The starting design is a 63-residue minibinder that lays its second and third helices against a largely helical face of its target, a SiaC family regulatory phosphoprotein domain-containing protein from Flavobacteriales.

Target: MSTLERNKTKNTPEIKASLTGNKGVIEIVGNSFPENAKSFYADLVDWLKSNEETLKEVEFNSDFHYMASSSLICFLDVLRTAIQIAGDENCTLNWKYEEDDDDILKVGQNFSKILSLKINLIPY

Starting design: MKSKKEKFTELLRRFMKRNGEDGELFKEIFEEIFEESDDDEREEILEFFLEFLELIERLLKRD

Here is the predicted structure of the unmutated complex.
Amino acid sequence: MSTLERNKTKNTPEIKASLTGNKGVIEIVGNSFPENAKSFYADLVDWLKSNEETLKEVEFNSDFHYMASSSLICFLDVLRTAIQIAGDENCTLNWKYEEDDDDILKVGQNFSKILSLKINLIPY
Amino acid sequence: MKSKKEKFTELLRRFMKRNGEDGELFKEIFEEIFEESDDDEREEILEFFLEFLELIERLLKRD
């Protein structure tokens, strides 16, 4: 059984990724403007790939408070990787956003459109 | 009068000039998705990527 945990910092979100049976659950909370977004999100891409023979379903629970542009691109690659492993019909994006944060809302909508990814928009 | 493809190419060129490595990753993702798409999906996919690039540029101005 494989897990990935990263503590929240001022400029990087908390990440908790776990595998139960054939389902991966990835939780991400906080601000995302790391000095090197590719390096930061590589941990999550690597976690997905290391479990590719087991993962049949992937659920993302995302609550980004802020995202720098490099984080958008790198997270798009994370979502694409999950879809390549499990198939778009077996991946779900639960996207939390502050109701008045139109930019975060639009980011989630764009991920869904670009990747043909199921999305549940959860305002707070 | 510019086509969506011409507009996207112009915006992508500017984005890659400013963002180097991140721009290259974005371009790779676009090309993979666009090349694997059916002909009837390609105009819609281009529209989604154009919207995404415009959103990224707005967020860069916030930073």

At the centre, the binder's Leu25, Ile29, Phe52 and Ile56 cover a hydrophobic patch that includes the target's Leu72, Ile73, Leu76 and Ile114. Around it, salt bridges reach the target's Lys38, Arg80, Asp103 and Lys113. All structures and outcomes here are computed predictions, unverified by measurement.

Each trial edits the baseline, the best binder so far.

## Trial 1

Q: Is E32R+E51Q+L60A likely to harm binding?

A: Yes, likely harmful, so the baseline stays. The edits remove Glu32's salt bridge to the target's Arg80, Glu51's to the target's Lys113, and the leucine resting on the target's Ser69. The variant cannot be placed reliably, and no single edit can be blamed.

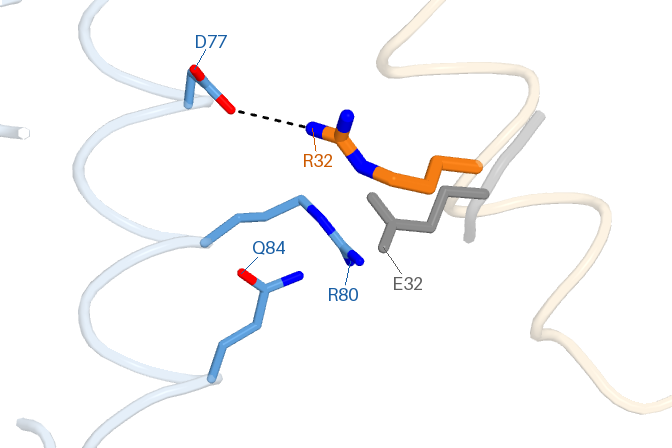
E32R near the target's Asp77, Arg80 and Gln84, with the old side chain gray, the new one orange and target residues blue. These views use one predicted model apiece and draw its polar contacts as dashes; the description keeps to bonds found in a majority of the models.

## Trial 2

Q: Is the E32K variant expected to bind worse?

A: Yes, far worse, and it is dropped. Glu32, on helix 2, pairs with the target's Arg80 and hydrogen-bonds to its Gln84. Lysine could repel that arginine, though with no trustworthy pose this remains a guess about this particular baseline.

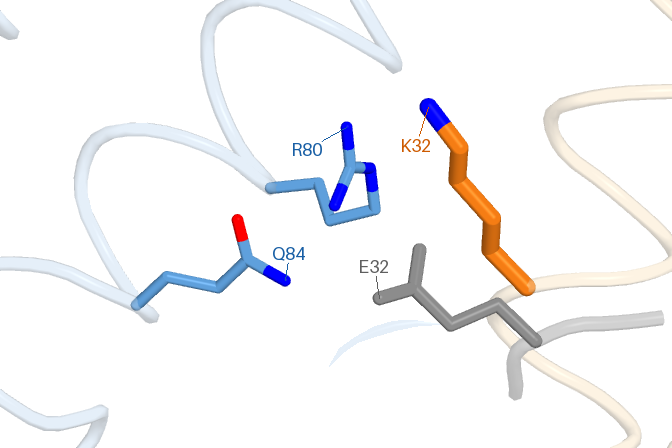
E32K beside the target's Arg80 and Gln84.

## Trial 3

Q: What is the predicted net effect of D22H+I33D+L60S on binding?

A: Essentially none, so the baseline stays. His22 adds a hydrogen bond to the backbone of the target's Lys38, Asp33 pairs with the target's Arg80, and Ser60 hydrogen-bonds to the target's Ser69. Burying polar groups costs them their water, which may offset these gains.

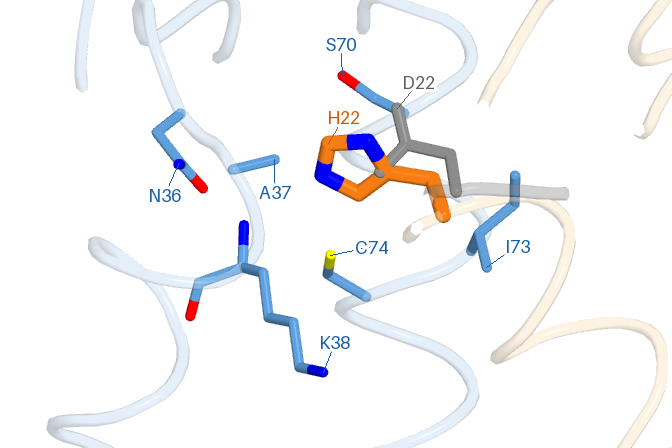
D22H near the target's Lys38, Ser70 and Ile73.

## Trial 4

Q: Is E51F a predicted improvement or a regression in binding?

A: A large regression, and it is discarded. Glu51, on helix 3, pairs with the target's Lys113, which uncharged phenylalanine cannot do. No dependable pose emerges, but the result suggests this position favors an acid.

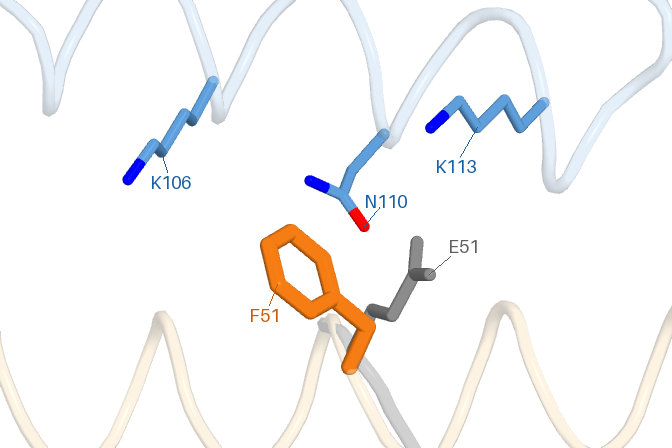
E51F laid onto the baseline's pose, near the target's Lys106, Asn110 and Lys113.

## Trial 5

Q: Is K7V+F48N likely to be harmful to binding?

A: No, likely very beneficial, and both edits enter the baseline. Position 7, on helix 1, stays clear of the target, while Asn48 lies against the target's Lys113 as Phe48 did. The binder's Phe52 even loses a backbone hydrogen bond to the target's Asn110. These contacts do not explain the gain, and neither edit is tested alone.

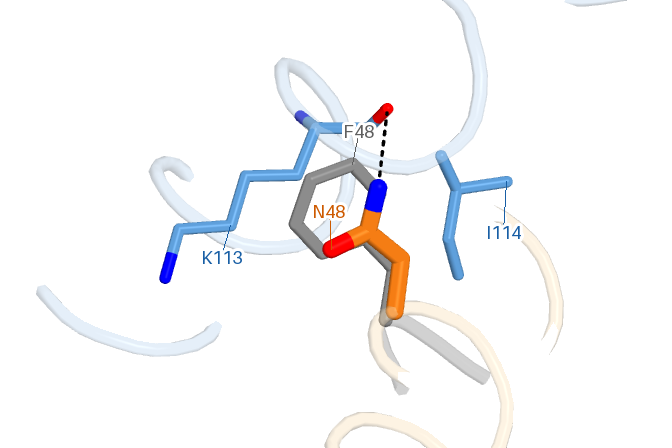
F48N beside the target's Lys113 and Ile114.

## Trial 6

Q: Is E32K+I33F predicted to bind the target worse?

A: No, about equally, and neither edit is kept. Lys32 gives up glutamate's bonds to the target's Arg80 and Gln84 and pairs with its Asp77. Phe33 extends beyond isoleucine's contact with that arginine to the target's Leu76, Ile114 and Leu115. Meanwhile the binder's Phe15 and Phe26 lose hydrophobic contacts, so gains and losses may cancel.

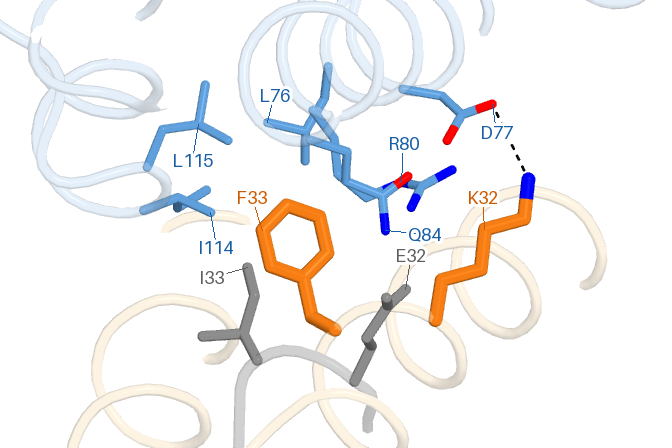
I33F and E32K among the target's Leu76, Asp77, Arg80, Gln84, Ile114 and Leu115.

## Trial 7

Q: What net effect on binding is expected from I33Y+F49I?

A: A large net loss, so the baseline holds. Ile33 touches the target's Arg80, and Phe49 covers the target's Ile114. Tyrosine adds bulk and a hydroxyl, while isoleucine has less reach than phenylalanine, but the pose is too uncertain to show which matters.

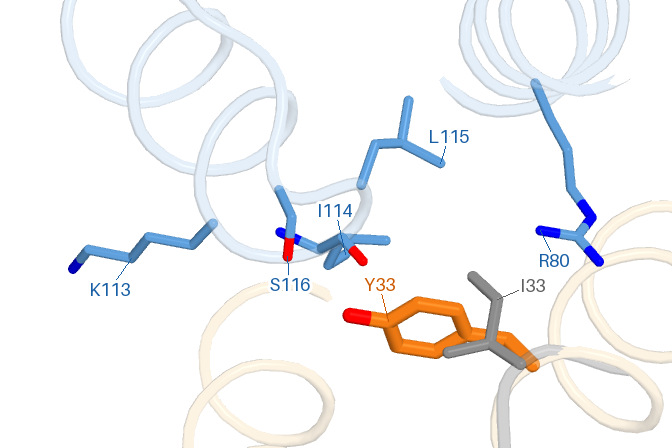
I33Y laid onto the baseline's pose, near the target's Arg80, Ile114 and Leu115.

## Trial 8

Q: In predicted binding, is E51D+I56L+L59I an improvement or a regression?

A: An improvement, and all three helix 3 edits carry forward. Asp51 keeps the salt bridge to the target's Lys113. Where Ile56 met only the target's Ile73, Leu56 also reaches its Ser69 and Leu72. Ile59 keeps hold of that leucine and trades the target's Asp103 for its Ala68 and Ser69. A better fit from differently branched side chains is plausible, though the credit cannot be divided.

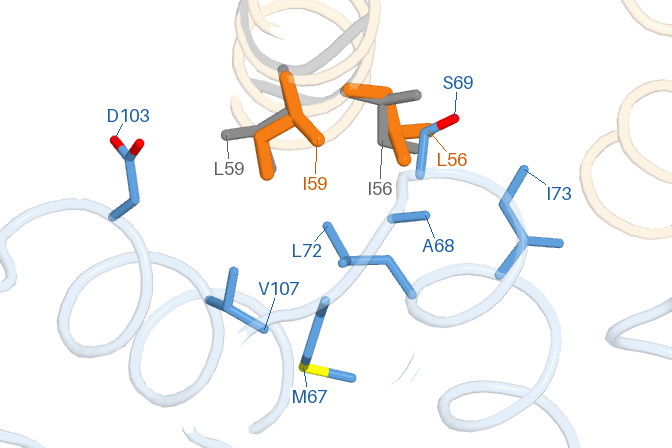
L59I and I56L against the target's Ala68, Ser69, Leu72 and Ile73.

## Trial 9

Q: Is R62V likely to hurt binding?

A: Yes, likely harmful, so Arg62 stays. From the end of helix 3, it leans on the target's Tyr66, hydrogen-bonds to its Met67 backbone and pairs with its Asp103. Short, uncharged valine holds none of these contacts, which probably explains the loss.

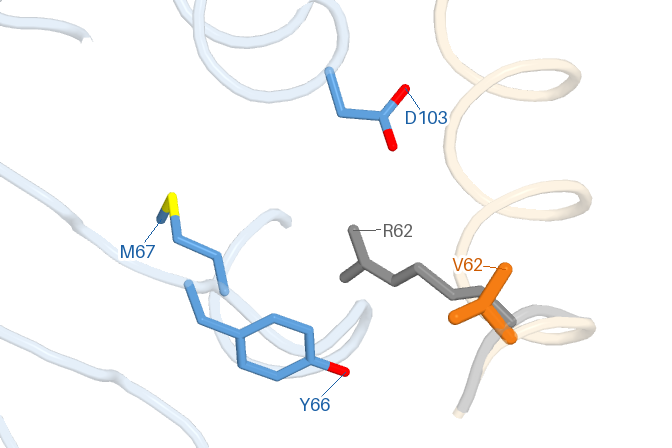
R62V near the target's Tyr66, Met67 and Asp103.

## Trial 10

Q: Is the N48W+R58N variant expected to bind worse?

A: Yes, far worse, and it is dropped. Trp48 touches the target's Lys113 and Ile114 but lacks Asn48's hydrogen bond to that lysine's backbone. Asn58 loses arginine's salt bridge to the target's Asp103. The binder's Asp51 and Arg62 shed contacts too, suggesting that helix 3 loosens at both ends.

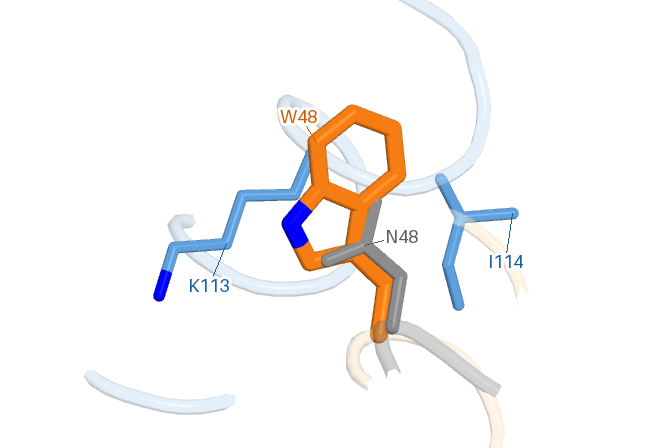
N48W beside the target's Lys113 and Ile114.

## Trial 11

Q: What is the predicted net effect on binding of giving the present baseline E32K?

A: A net gain, and it joins the baseline. Lys32 replaces glutamate's bonds to the target's Arg80 and Gln84 with a salt bridge to its Asp77, despite lying close to the positive arginine. Along helix 2, Glu28 now pairs with the target's Lys38 and Asp22 hydrogen-bonds to the target's Ser69, while Phe15 and Phe26 leave the target's Ile73.

The same edit fared far worse in trial 2, so its value apparently depends on the rest of the binder.

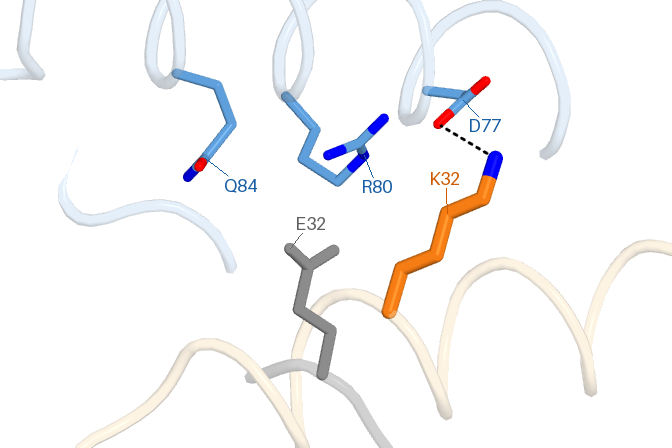
E32K among the target's Asp77, Arg80 and Gln84.

## Trial 12

Q: Is E28W+I33M expected to be an improvement or a regression in binding?

A: A regression, so the baseline holds. Trp28 rests on the target's Arg80, forfeiting the salt bridge to its Lys38. Met33 moves from the target's Leu76 and Arg80 to its Leu115. The binder's Lys32 also loses its salt bridge, and the new packing seems too little to compensate.

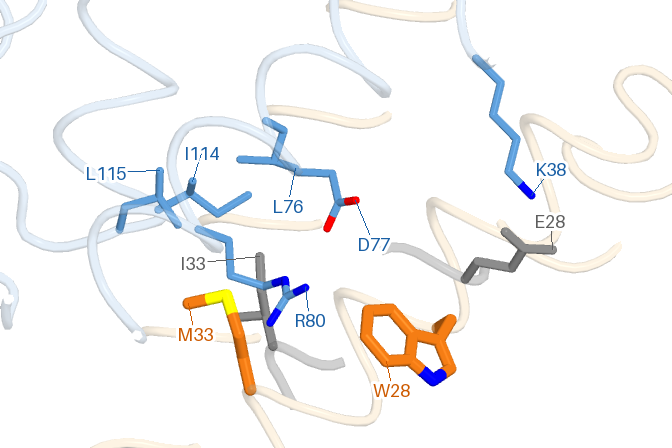
I33M and E28W near the target's Lys38, Leu76, Arg80 and Leu115.

## Trial 13

Q: Is F52T+R58I likely to be harmful to binding?

A: Yes, likely very harmful, and both are discarded. Phe52 spans the target's Leu72, Ile73, Leu76, Phe111 and Ile114, whereas little threonine reaches only the last. Ile58 cannot replace arginine's salt bridge to the target's Asp103. Either the uncovered hydrophobic centre or the missing charge could be responsible.

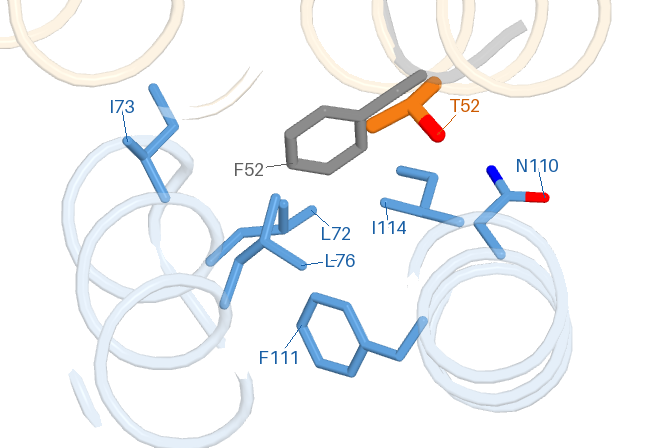
F52T facing the target's Leu72, Ile73, Leu76, Phe111 and Ile114.

## Trial 14

Q: Is K32R+I59V predicted to bind the target worse?

A: Yes, far worse, so the baseline stays. Arg32 loses lysine's salt bridge to the target's Asp77 yet remains near the target's Arg80, and the binder's Glu28 loses its pairing too. Val59 still meets the target's Ser69 and Leu72. Unrelieved repulsion is a plausible cause, although the edits are not separated.

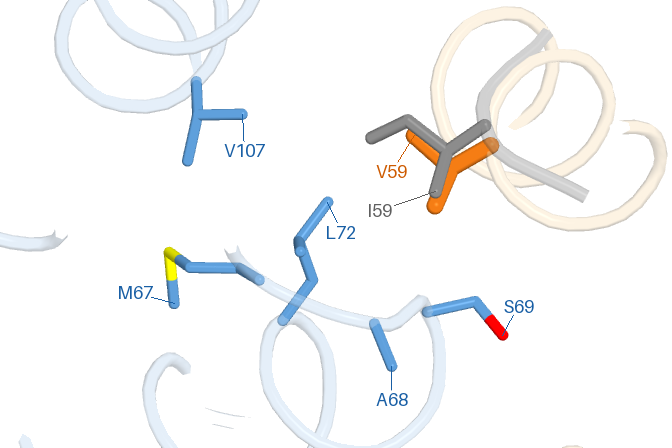
I59V near the target's Ala68, Ser69 and Leu72.

## Trial 15

Q: What net effect on binding is expected from I29L+I33F+L55T?

A: A net loss, and none is kept. Leu29 shifts from the target's Arg80 toward its Ile73, and Phe33 adds the target's Ile114 and Leu115. Thr55 hydrogen-bonds to the target's Asn110 but releases its Leu72 and Val107, while the binder's Asp51 loses its salt bridge. Losses along helix 3 may outweigh the extra coverage.

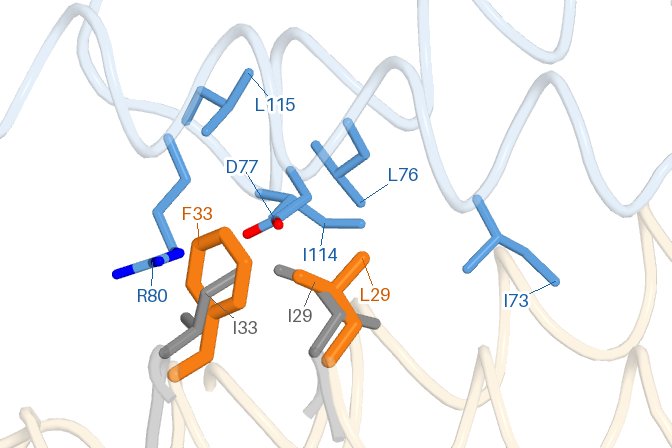
I33F and I29L near the target's Ile73, Leu76, Arg80, Ile114 and Leu115.

## Trial 16

Q: In predicted binding, is F49S+L56N an improvement or a regression?

A: A large regression, so the baseline stands. Ser49 leaves the target's Leu76 and only grazes its Ile114. Asn56 hydrogen-bonds to the target's Ser69 but abandons its Leu72 and Ile73. The binder's Lys32 and Asp51 also lose their salt bridges. Small polar groups appear to cover this oily surface poorly.

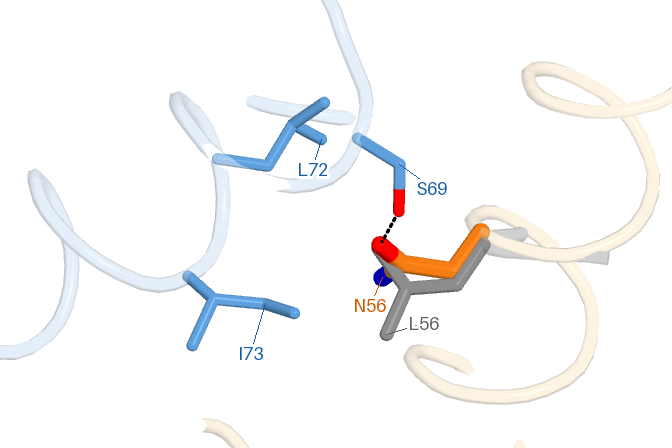
L56N near the target's Ser69, Leu72 and Ile73.

## What this target wants

The best design is the trial 11 variant, carrying K7V+E32K+F48N+E51D+I56L+L59I. It has a confidently modelled interface and is predicted to bind far better than the start.

Final design: MKSKKEVFTELLRRFMKRNGEDGELFKEIFEKIFEESDDDEREEILENFLDFLELLERILKRD

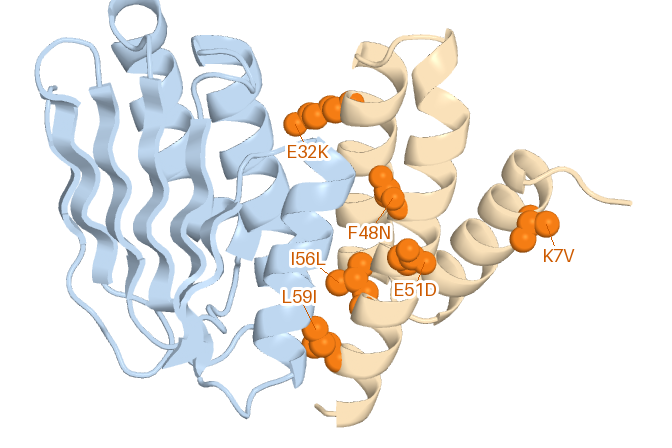
The final complex, with the target pale blue, the binder pale orange and side chains changed from the start as orange spheres.

The predictions favor a hydrophobic centre over the target's Leu72, Ile73, Leu76 and Ile114. The binder supplies it with aromatic Phe49 and Phe52 and aliphatic Leu25, Ile29, Ile33, Leu55, Leu56 and Ile59.

At the rim, they favor complementary charges: acids at binder positions 28 and 51 for the target's Lys38 and Lys113, and arginines at 58 and 62 for its Asp103. Lysine at binder position 32 suits the target's Asp77, but helps only in the later design, where the binder's Glu36 pairs with the neighbouring target Arg80. The best designs also have small, polar asparagine at binder position 48.

The predictions argue against small polar residues in the centre, large aromatics at binder positions 48 and 51, and giving up rim salt bridges for extra packing. Most of this evidence comes from combined edits; only binder positions 32, 51 and 62 are tested alone.